# Designing a helical minibinder against YbaB

A single tryptophan is the landmark of this site on the DNA-binding protein YbaB from Pseudonocardia. It sits on a helix that mixes greasy side chains with arginines, and the 85-residue minibinder lays its two helices along that surface.

Target sequence: MDPRPSRHLTGLPSAPSSSAPTDTSDVRAWLADYRGRMEELRDRAERAQAQLEGLTATASSRDGAVTVTVNGSGALLELRFGSRAEEMPRARLADLVLTLSREAAADASRQVREVVEPVTAAGRAAR

Starting binder: EEEEEEEEEEEEEELEEARREIARAMKRELRRQLRDLDRMEAFLEVKKKRQKKAPGNKKKAKKYIDELLSLVKELKKEVKAQLKQ

In silico complex, binder last:
Amino acid sequence: MDPRPSRHLTGLPSAPSSSAPTDTSDVRAWLADYRGRMEELRDRAERAQAQLEGLTATASSRDGAVTVTVNGSGALLELRFGSRAEEMPRARLADLVLTLSREAAADASRQVREVVEPVTAAGRAAR
Amino acid sequence: EEEEEEEEEEEEEELEEARREIARAMKRELRRQLRDLDRMEAFLEVKKKRQKKAPGNKKKAKKYIDELLSLVKELKKEVKAQLKQ
């Protein structure tokens, strides 16, 4: 299944000696476990960075007149007007765009925090 | 001035701060791991110099410890490379 000898079966927690390897016989397994945790941390950080890079958030008016899409920093990526926008005064349309932009940016901010929190929390737990 | 305040507010790149936060968490863990590997290396060096006085296994035990030290040094090299990124 895994190219490593075993995923987390090398961690025999009942080794009788004590905490860290107290005998050289267990050091190889301990080092393999360290390598596995290192690879997992790297993979998790890479996935989080990729998630941030592709992050978008969208907000739409109830009737579909305006749809706004932003990236992870809240920068506008796309703005769409549906047929119902044709009936709106330009000033109301402008206000709606601003309102939806703020909603999409708030959603993007929440999504960014959701990506980051597991990565930083895992780092603290591994202390 | 208002222009300075606007520039400070424009430093709202929450995305860039999130990227830096991930990188900081990664480096913090890598430094912890490097410390643990340093301790393991020191432990193995002591064992190499003060091998058990079992007469029949001295040569094999020393060779095995050298293999373990090679593994530790390889892992340290990987951690140090990532810390420099």

All structures and binding outcomes here come from computation, and none has been measured. Each design is built from the best one so far, the current lead, and compared with it.

## Design 1: V72T/L75D

Both positions are on the binder's second helix. Val72 rests against the target's Leu31, while Leu75 touches both Leu31 and Arg35. In comparison to the starting binder, the double mutant shows a predicted gain in affinity and becomes the current lead.

Asp75 forms a salt bridge with Arg35, and Thr72 only grazes Leu31. Binder Leu37 also settles against the target's Trp30 and Tyr34. A carboxylate plausibly suits the arginine better than leucine does, but the mutations arrive together, so neither can claim the credit.

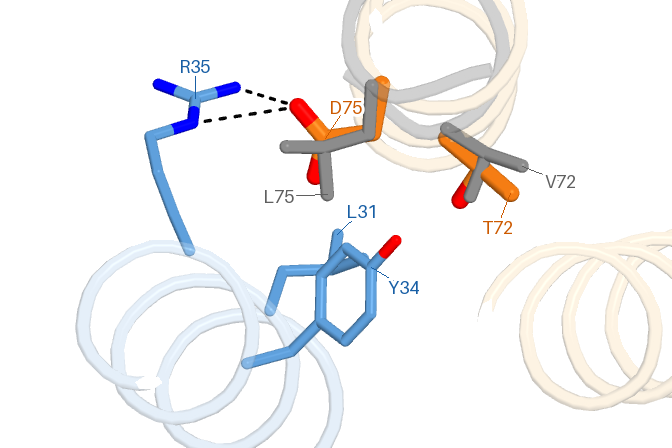
V72T/L75D beside target Leu31, Tyr34 and Arg35, with old side chains in gray, new ones in orange and target residues in blue. In every panel, a dashed line is a polar contact in that particular model; the discussion ignores those that don't recur across predictions.

## Design 2: E67D

Glu67, on the binder's second helix, makes a salt bridge with target Arg28. E67D, compared with the current lead, is predicted to preserve affinity, and the lead stays.

Aspartate keeps the charge but is one methylene shorter, and it makes no lasting contact. The bridge apparently contributes little.

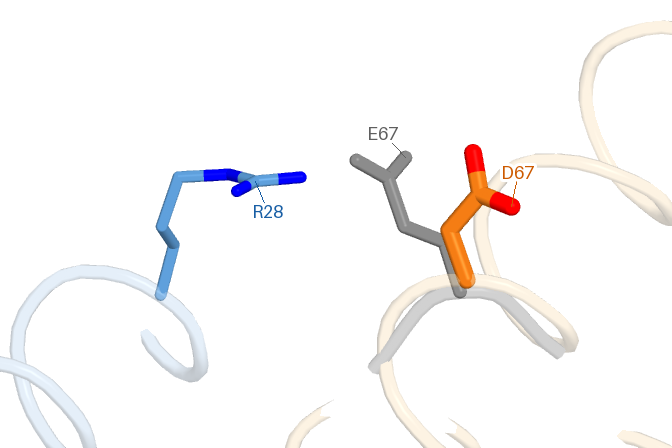
E67D with target Arg28.

## Design 3: E14I

On the binder's first helix, Glu14 hydrogen bonds to target Ser109 and pairs with Arg113. E14I is expected to leave the complex about as stable as before, so it is not kept.

Isoleucine can make neither interaction and finds no replacement. Exposed polar pairs compete with water, which may explain why these are cheap to lose.

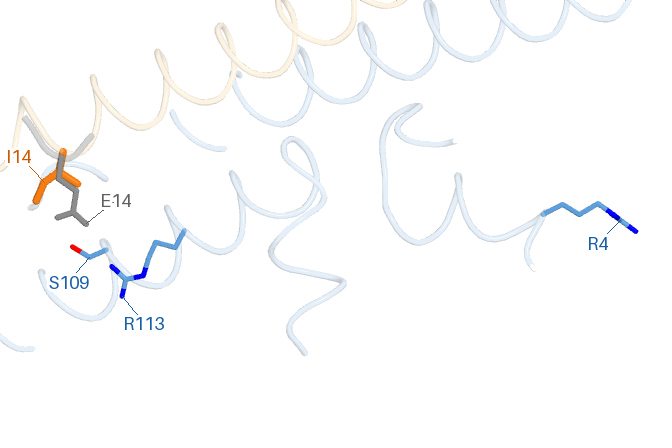
E14I with target Arg4, Ser109 and Arg113.

## Design 4: A23S

Binder Ala23, on the first helix, just brushes target Gln49. With A23S present, the binder's modelled grip holds steady, and the lead is unchanged.

Serine brushes Gln49 in the same way, and its hydroxyl gains no evident partner.

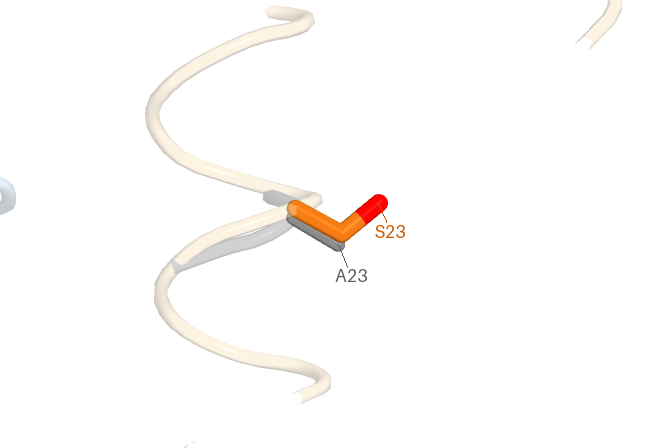
A23S, with no target residue close enough to draw.

## Design 5: I22T

Ile22, on the binder's first helix, nestles among the target's Ala45, Ala48, Gln49, Val116 and Val119. Against the current lead, the binder carrying I22T shows a predicted loss of affinity and is dropped.

Thr22 retains only Val119. Nearby, binder Arg19 loses its backbone hydrogen bond with Gln49, and binder Glu21 leaves Val116. Threonine is branched like isoleucine but smaller and polar, so it probably underfills this largely nonpolar pocket.

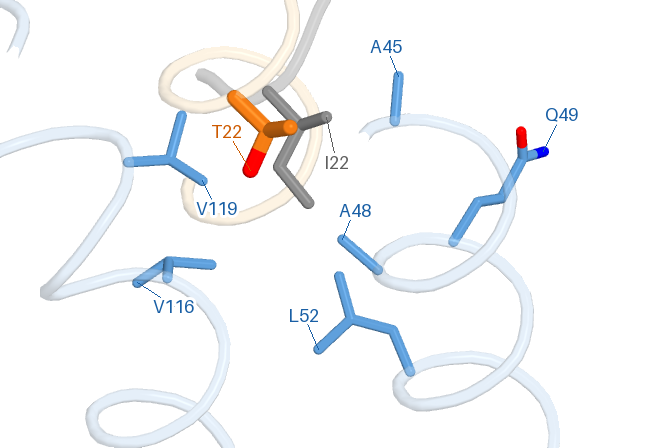
I22T among target Ala45, Ala48, Gln49, Leu52, Val116 and Val119.

## Design 6: R19L/L71I

Binder Arg19, on the first helix, has that backbone hydrogen bond with target Gln49, and Leu71, on the second, lies against target Leu31. R19L/L71I is predicted to maintain the lead's affinity and is not adopted.

Leu19 trades the hydrogen bond for contact with target Leu52, Ile71 stays on Leu31, and binder Ile22 slips off Gln49. Gains and losses may cancel, or each may simply be small.

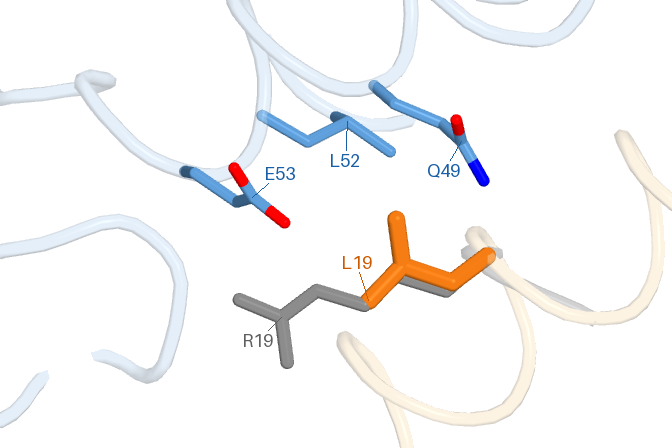
R19L with target Gln49, Leu52 and Glu53.

## Design 7: A61R

Ala61 sits on the binder's second helix, clear of the target. A61R is expected to leave the strength of the complex unchanged, and the lead stands.

Even the long arginine finds no partner. Elsewhere, binder Arg32 comes to rest on target Ala126, without apparent benefit.

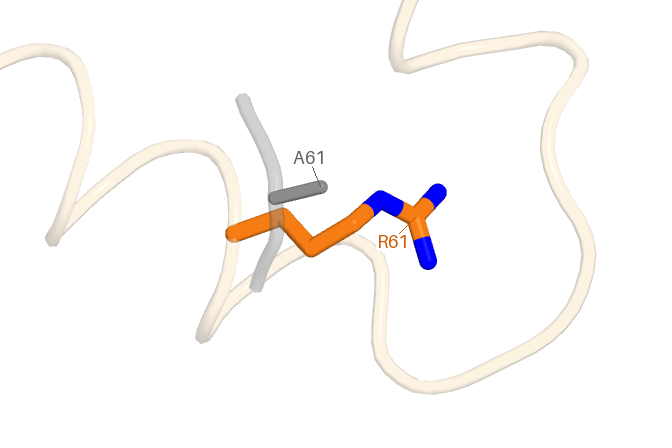
A61R, with no target residue near enough to show.

## Design 8: R32V

In the lead, Arg32 on the binder's first helix only skims target Ala15 and Ala126. With R32V in place, the hold on the target is predicted to stay much the same, so arginine remains.

Valine makes no persistent contact, and binder Leu37 loses target Tyr34. Both the arginine and that leucine contact look dispensable.

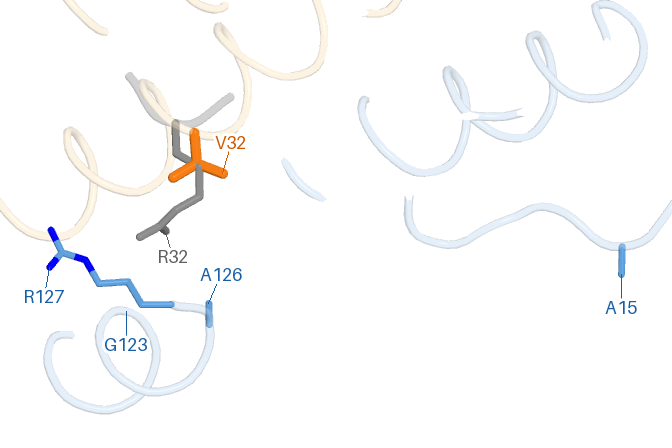
R32V with target Ala15, Gly123, Ala126 and Arg127.

## Design 9: E10D

Glu10, early in the binder's first helix, does not engage the target. Relative to the current lead, the E10D binder shows no computed change in affinity and is set aside.

Asp10 is equally uninvolved, as suits a conservative swap outside the interface.

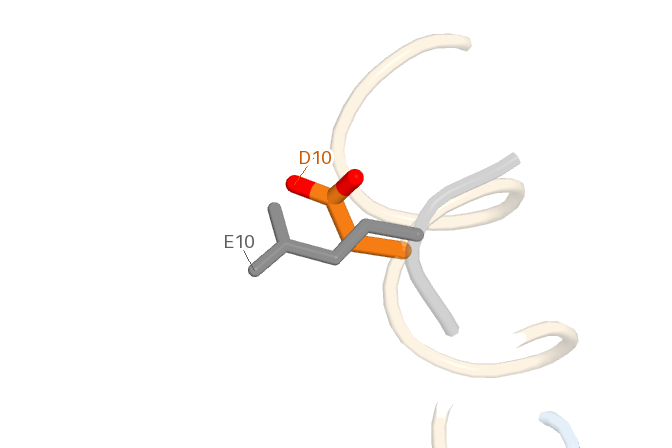
E10D, with no target residue in drawing range.

## Design 10: E17M

Binder Glu17, further along that helix, also lacks a stable partner. E17M, compared with the current lead, is predicted to preserve affinity and is not carried forward.

Methionine finds nothing to settle against. Binder Arg32 gains target Ala126 while binder Leu37 loses target Tyr34, shifts already seen without consequence.

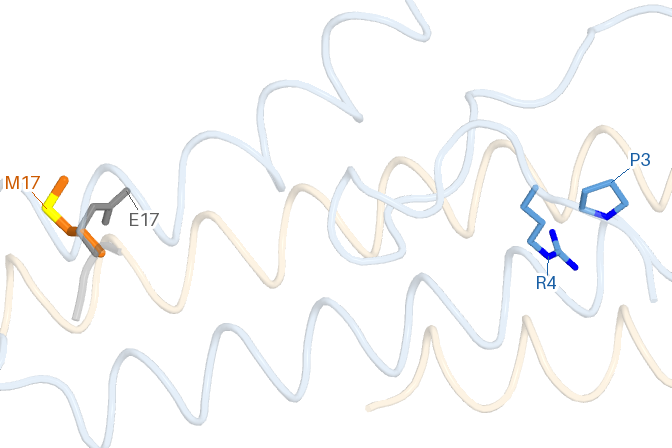
E17M with target Pro3 and Arg4.

## Design 11: L30Y

Leu30, midway along the binder's first helix, makes no consistent contact with the target. L30Y is expected to strengthen the complex greatly, and this design becomes the current lead.

Tyr30 lies against target Met38, which binder Glu29 now touches too. On the second helix, Leu68 gains target Thr24 and Leu71 gains target Arg28, while binder Ile22 gives up Val119 and Leu37 gives up Tyr34. The ring probably spans a gap that leucine cannot, and methionine's polarizable sulfur is a good partner for an aromatic face.

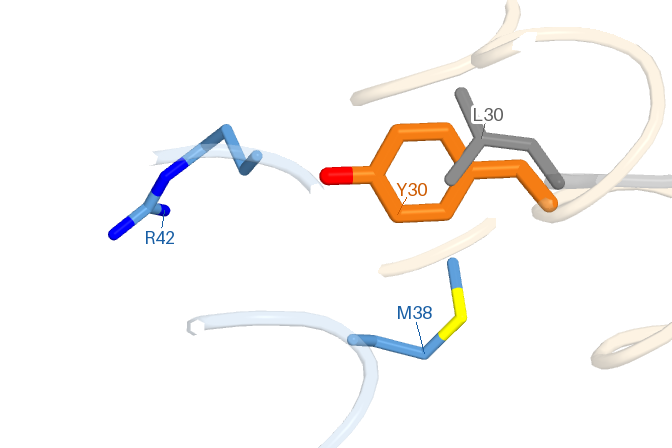
L30Y with target Met38 and Arg42.

## Design 12: Q51V

Binder Gln51 lies late in the first helix, away from the target. With Q51V, the modelled hold neither tightens nor loosens appreciably, and the lead stays.

Valine is also out of contact, so its hydrophobic surface has nothing on the target to cover.

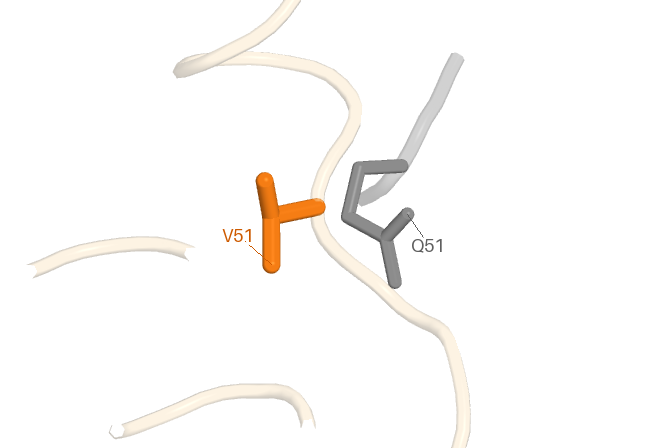
Q51V, with no target residue close enough to appear.

## Design 13: M40D

Met40, on the binder's first helix, fits against the target's Pro21, Val27 and Trp30. In comparison to the current lead, the M40D binder shows a large predicted loss of affinity and is discarded.

Asp40 keeps only Val27. The binder also loses its contacts from Leu15 to Gly72, Glu67 to Arg28 and Leu68 to Val27. Binder Arg39 and Phe43 pick up the target's loop at Ala20, Pro21 and Asp23, evidently without compensating. A short, charged side chain likely cannot cover the tryptophan and pays to shed water in so greasy a spot.

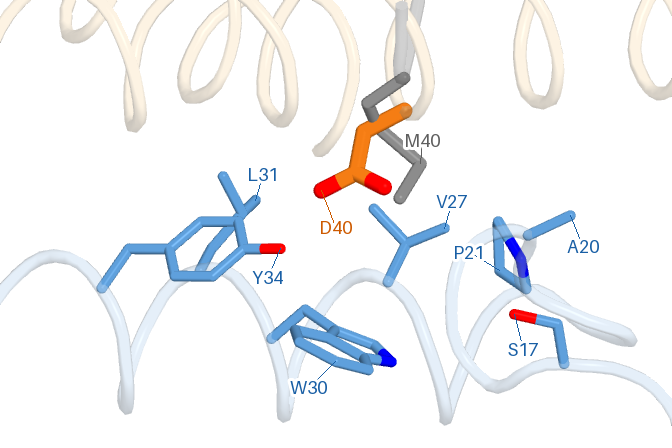
M40D with target residues including Pro21, Val27, Trp30 and Tyr34.

## Design 14: A25I/F43Y

On the binder's first helix, Ala25 touches target Thr120 and Phe43 touches target Thr22. A25I/F43Y is predicted to match the lead's affinity and is not kept.

Ile25 adds Val119 alongside Thr120, whereas Tyr43 only flirts with the region from Ser17 to Thr24. Binder Glu21 loses Val116, and binder Met40 loses Pro21. The extra bulk may just exchange some contacts for others.

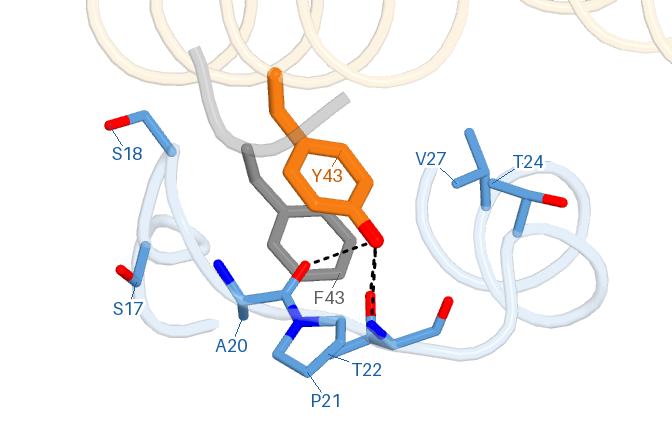
F43Y with target residues including Ser17, Pro21, Thr22 and Thr24.

## Design 15: E11G/Y64E

Binder Glu11, on the first helix, lightly touches target Ser73 and Gly74, and Tyr64, on the second, leans on target Thr24. E11G/Y64E is expected to weaken the complex, so the lead is retained.

Gly11 grazes target Gly72 and Ser73. Glu64 keeps Thr24, adds a hydrogen bond to it and forms a salt bridge with Arg28. Binder Phe43 gains Val27, but binder Met26 loses Arg42 and Leu71 loses Arg28. Glycine may destabilize the helix, or the tyrosine ring may be missed; the pair cannot tell us which.

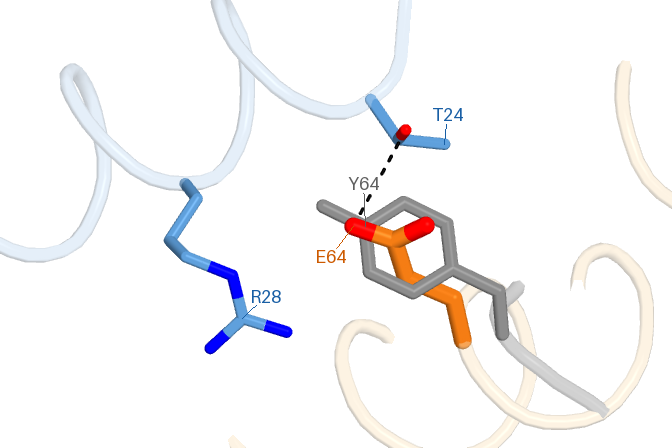
Y64E with target Thr24 and Arg28, the old binder laid onto the new pose.

## Design 16: E8P/V79A

Neither Glu8 on the binder's first helix nor Val79 on its second holds onto the target in the lead. With E8P/V79A present, the grip is predicted to hold, and the lead is unchanged.

Neither new residue makes contact, and binder Tyr64 and Leu71 lose target Thr24 and Arg28, respectively. Proline usually disrupts helices, but may be tolerated this near the binder's N-terminus.

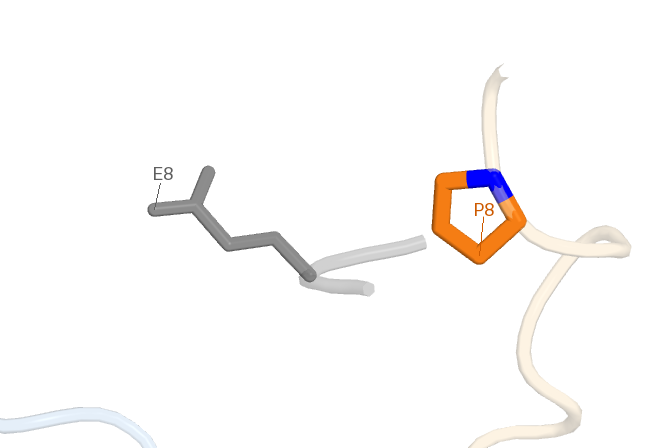
E8P, with the old binder laid onto the new pose and no target residue close enough to draw.

## Design 17: Y30M/R39F

On the binder's first helix, Tyr30 covers target Met38, while Arg39 has no regular partner. Compared with the current lead, the Y30M/R39F binder shows a steep predicted drop in affinity and is rejected.

Met30 does not engage the target. Binder Glu29 also loses Met38, Asp36 loses its hydrogen bond to Tyr34, and Arg19 loses its packing against Gln49. Phe39 gathers target Leu12, Pro13, Ala15, Pro16 and Ala20, and binder Ile22, Leu37 and Phe43 gain contacts too. Losing the ring is the likely culprit, given L30Y alone, though R39F may contribute. Its partners lie in a proline-rich stretch that is probably flexible and costly to pin down.

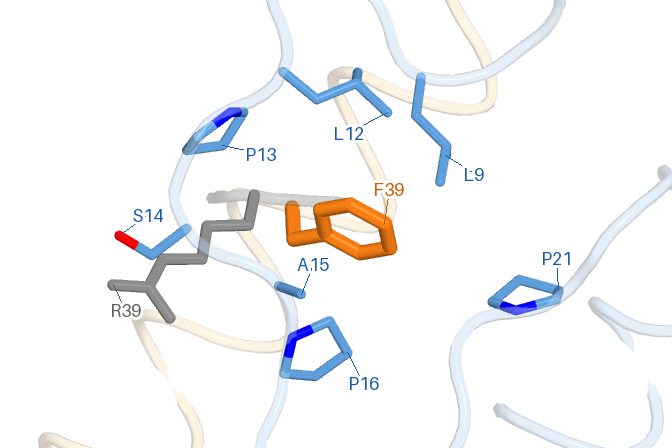
R39F with target residues including Leu12, Pro13, Ala15 and Pro16.

## What YbaB asks of a binder

The best design overall is design 11, carrying L30Y/V72T/L75D. It is predicted to bind far better than the starting binder, with a confidently modelled interface.

Final binder: EEEEEEEEEEEEEELEEARREIARAMKREYRRQLRDLDRMEAFLEVKKKRQKKAPGNKKKAKKYIDELLSLTKEDKKEVKAQLKQ

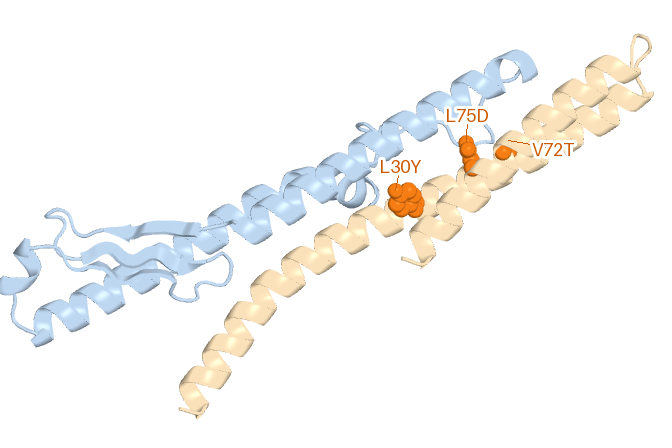
The final complex, with the target in pale blue, the binder in pale orange and the side chains that differ from the start as orange spheres.

The predictions favor an interface anchored by the binder's first helix. Position 22 suits a hydrophobe such as isoleucine, filling the pocket around target Ala45, Ala48 and Val116. Position 30 favors tyrosine against target Met38, which neither leucine nor methionine engages. Position 40 suits a long nonpolar side chain such as methionine over target Pro21, Val27 and Trp30.

On the second helix, they favor Asp75 opposite target Arg35 together with Thr72, a pair tested only as a unit. The salt bridges from binder positions 14 and 67 appear optional, and swaps away from the interface change little.

The predictions argue against small polar or charged residues at binder positions 22 and 40, and against combining glycine at 11 with glutamate at 64. They also discourage trading the ring at 30 for contacts with the target's N-terminal stretch.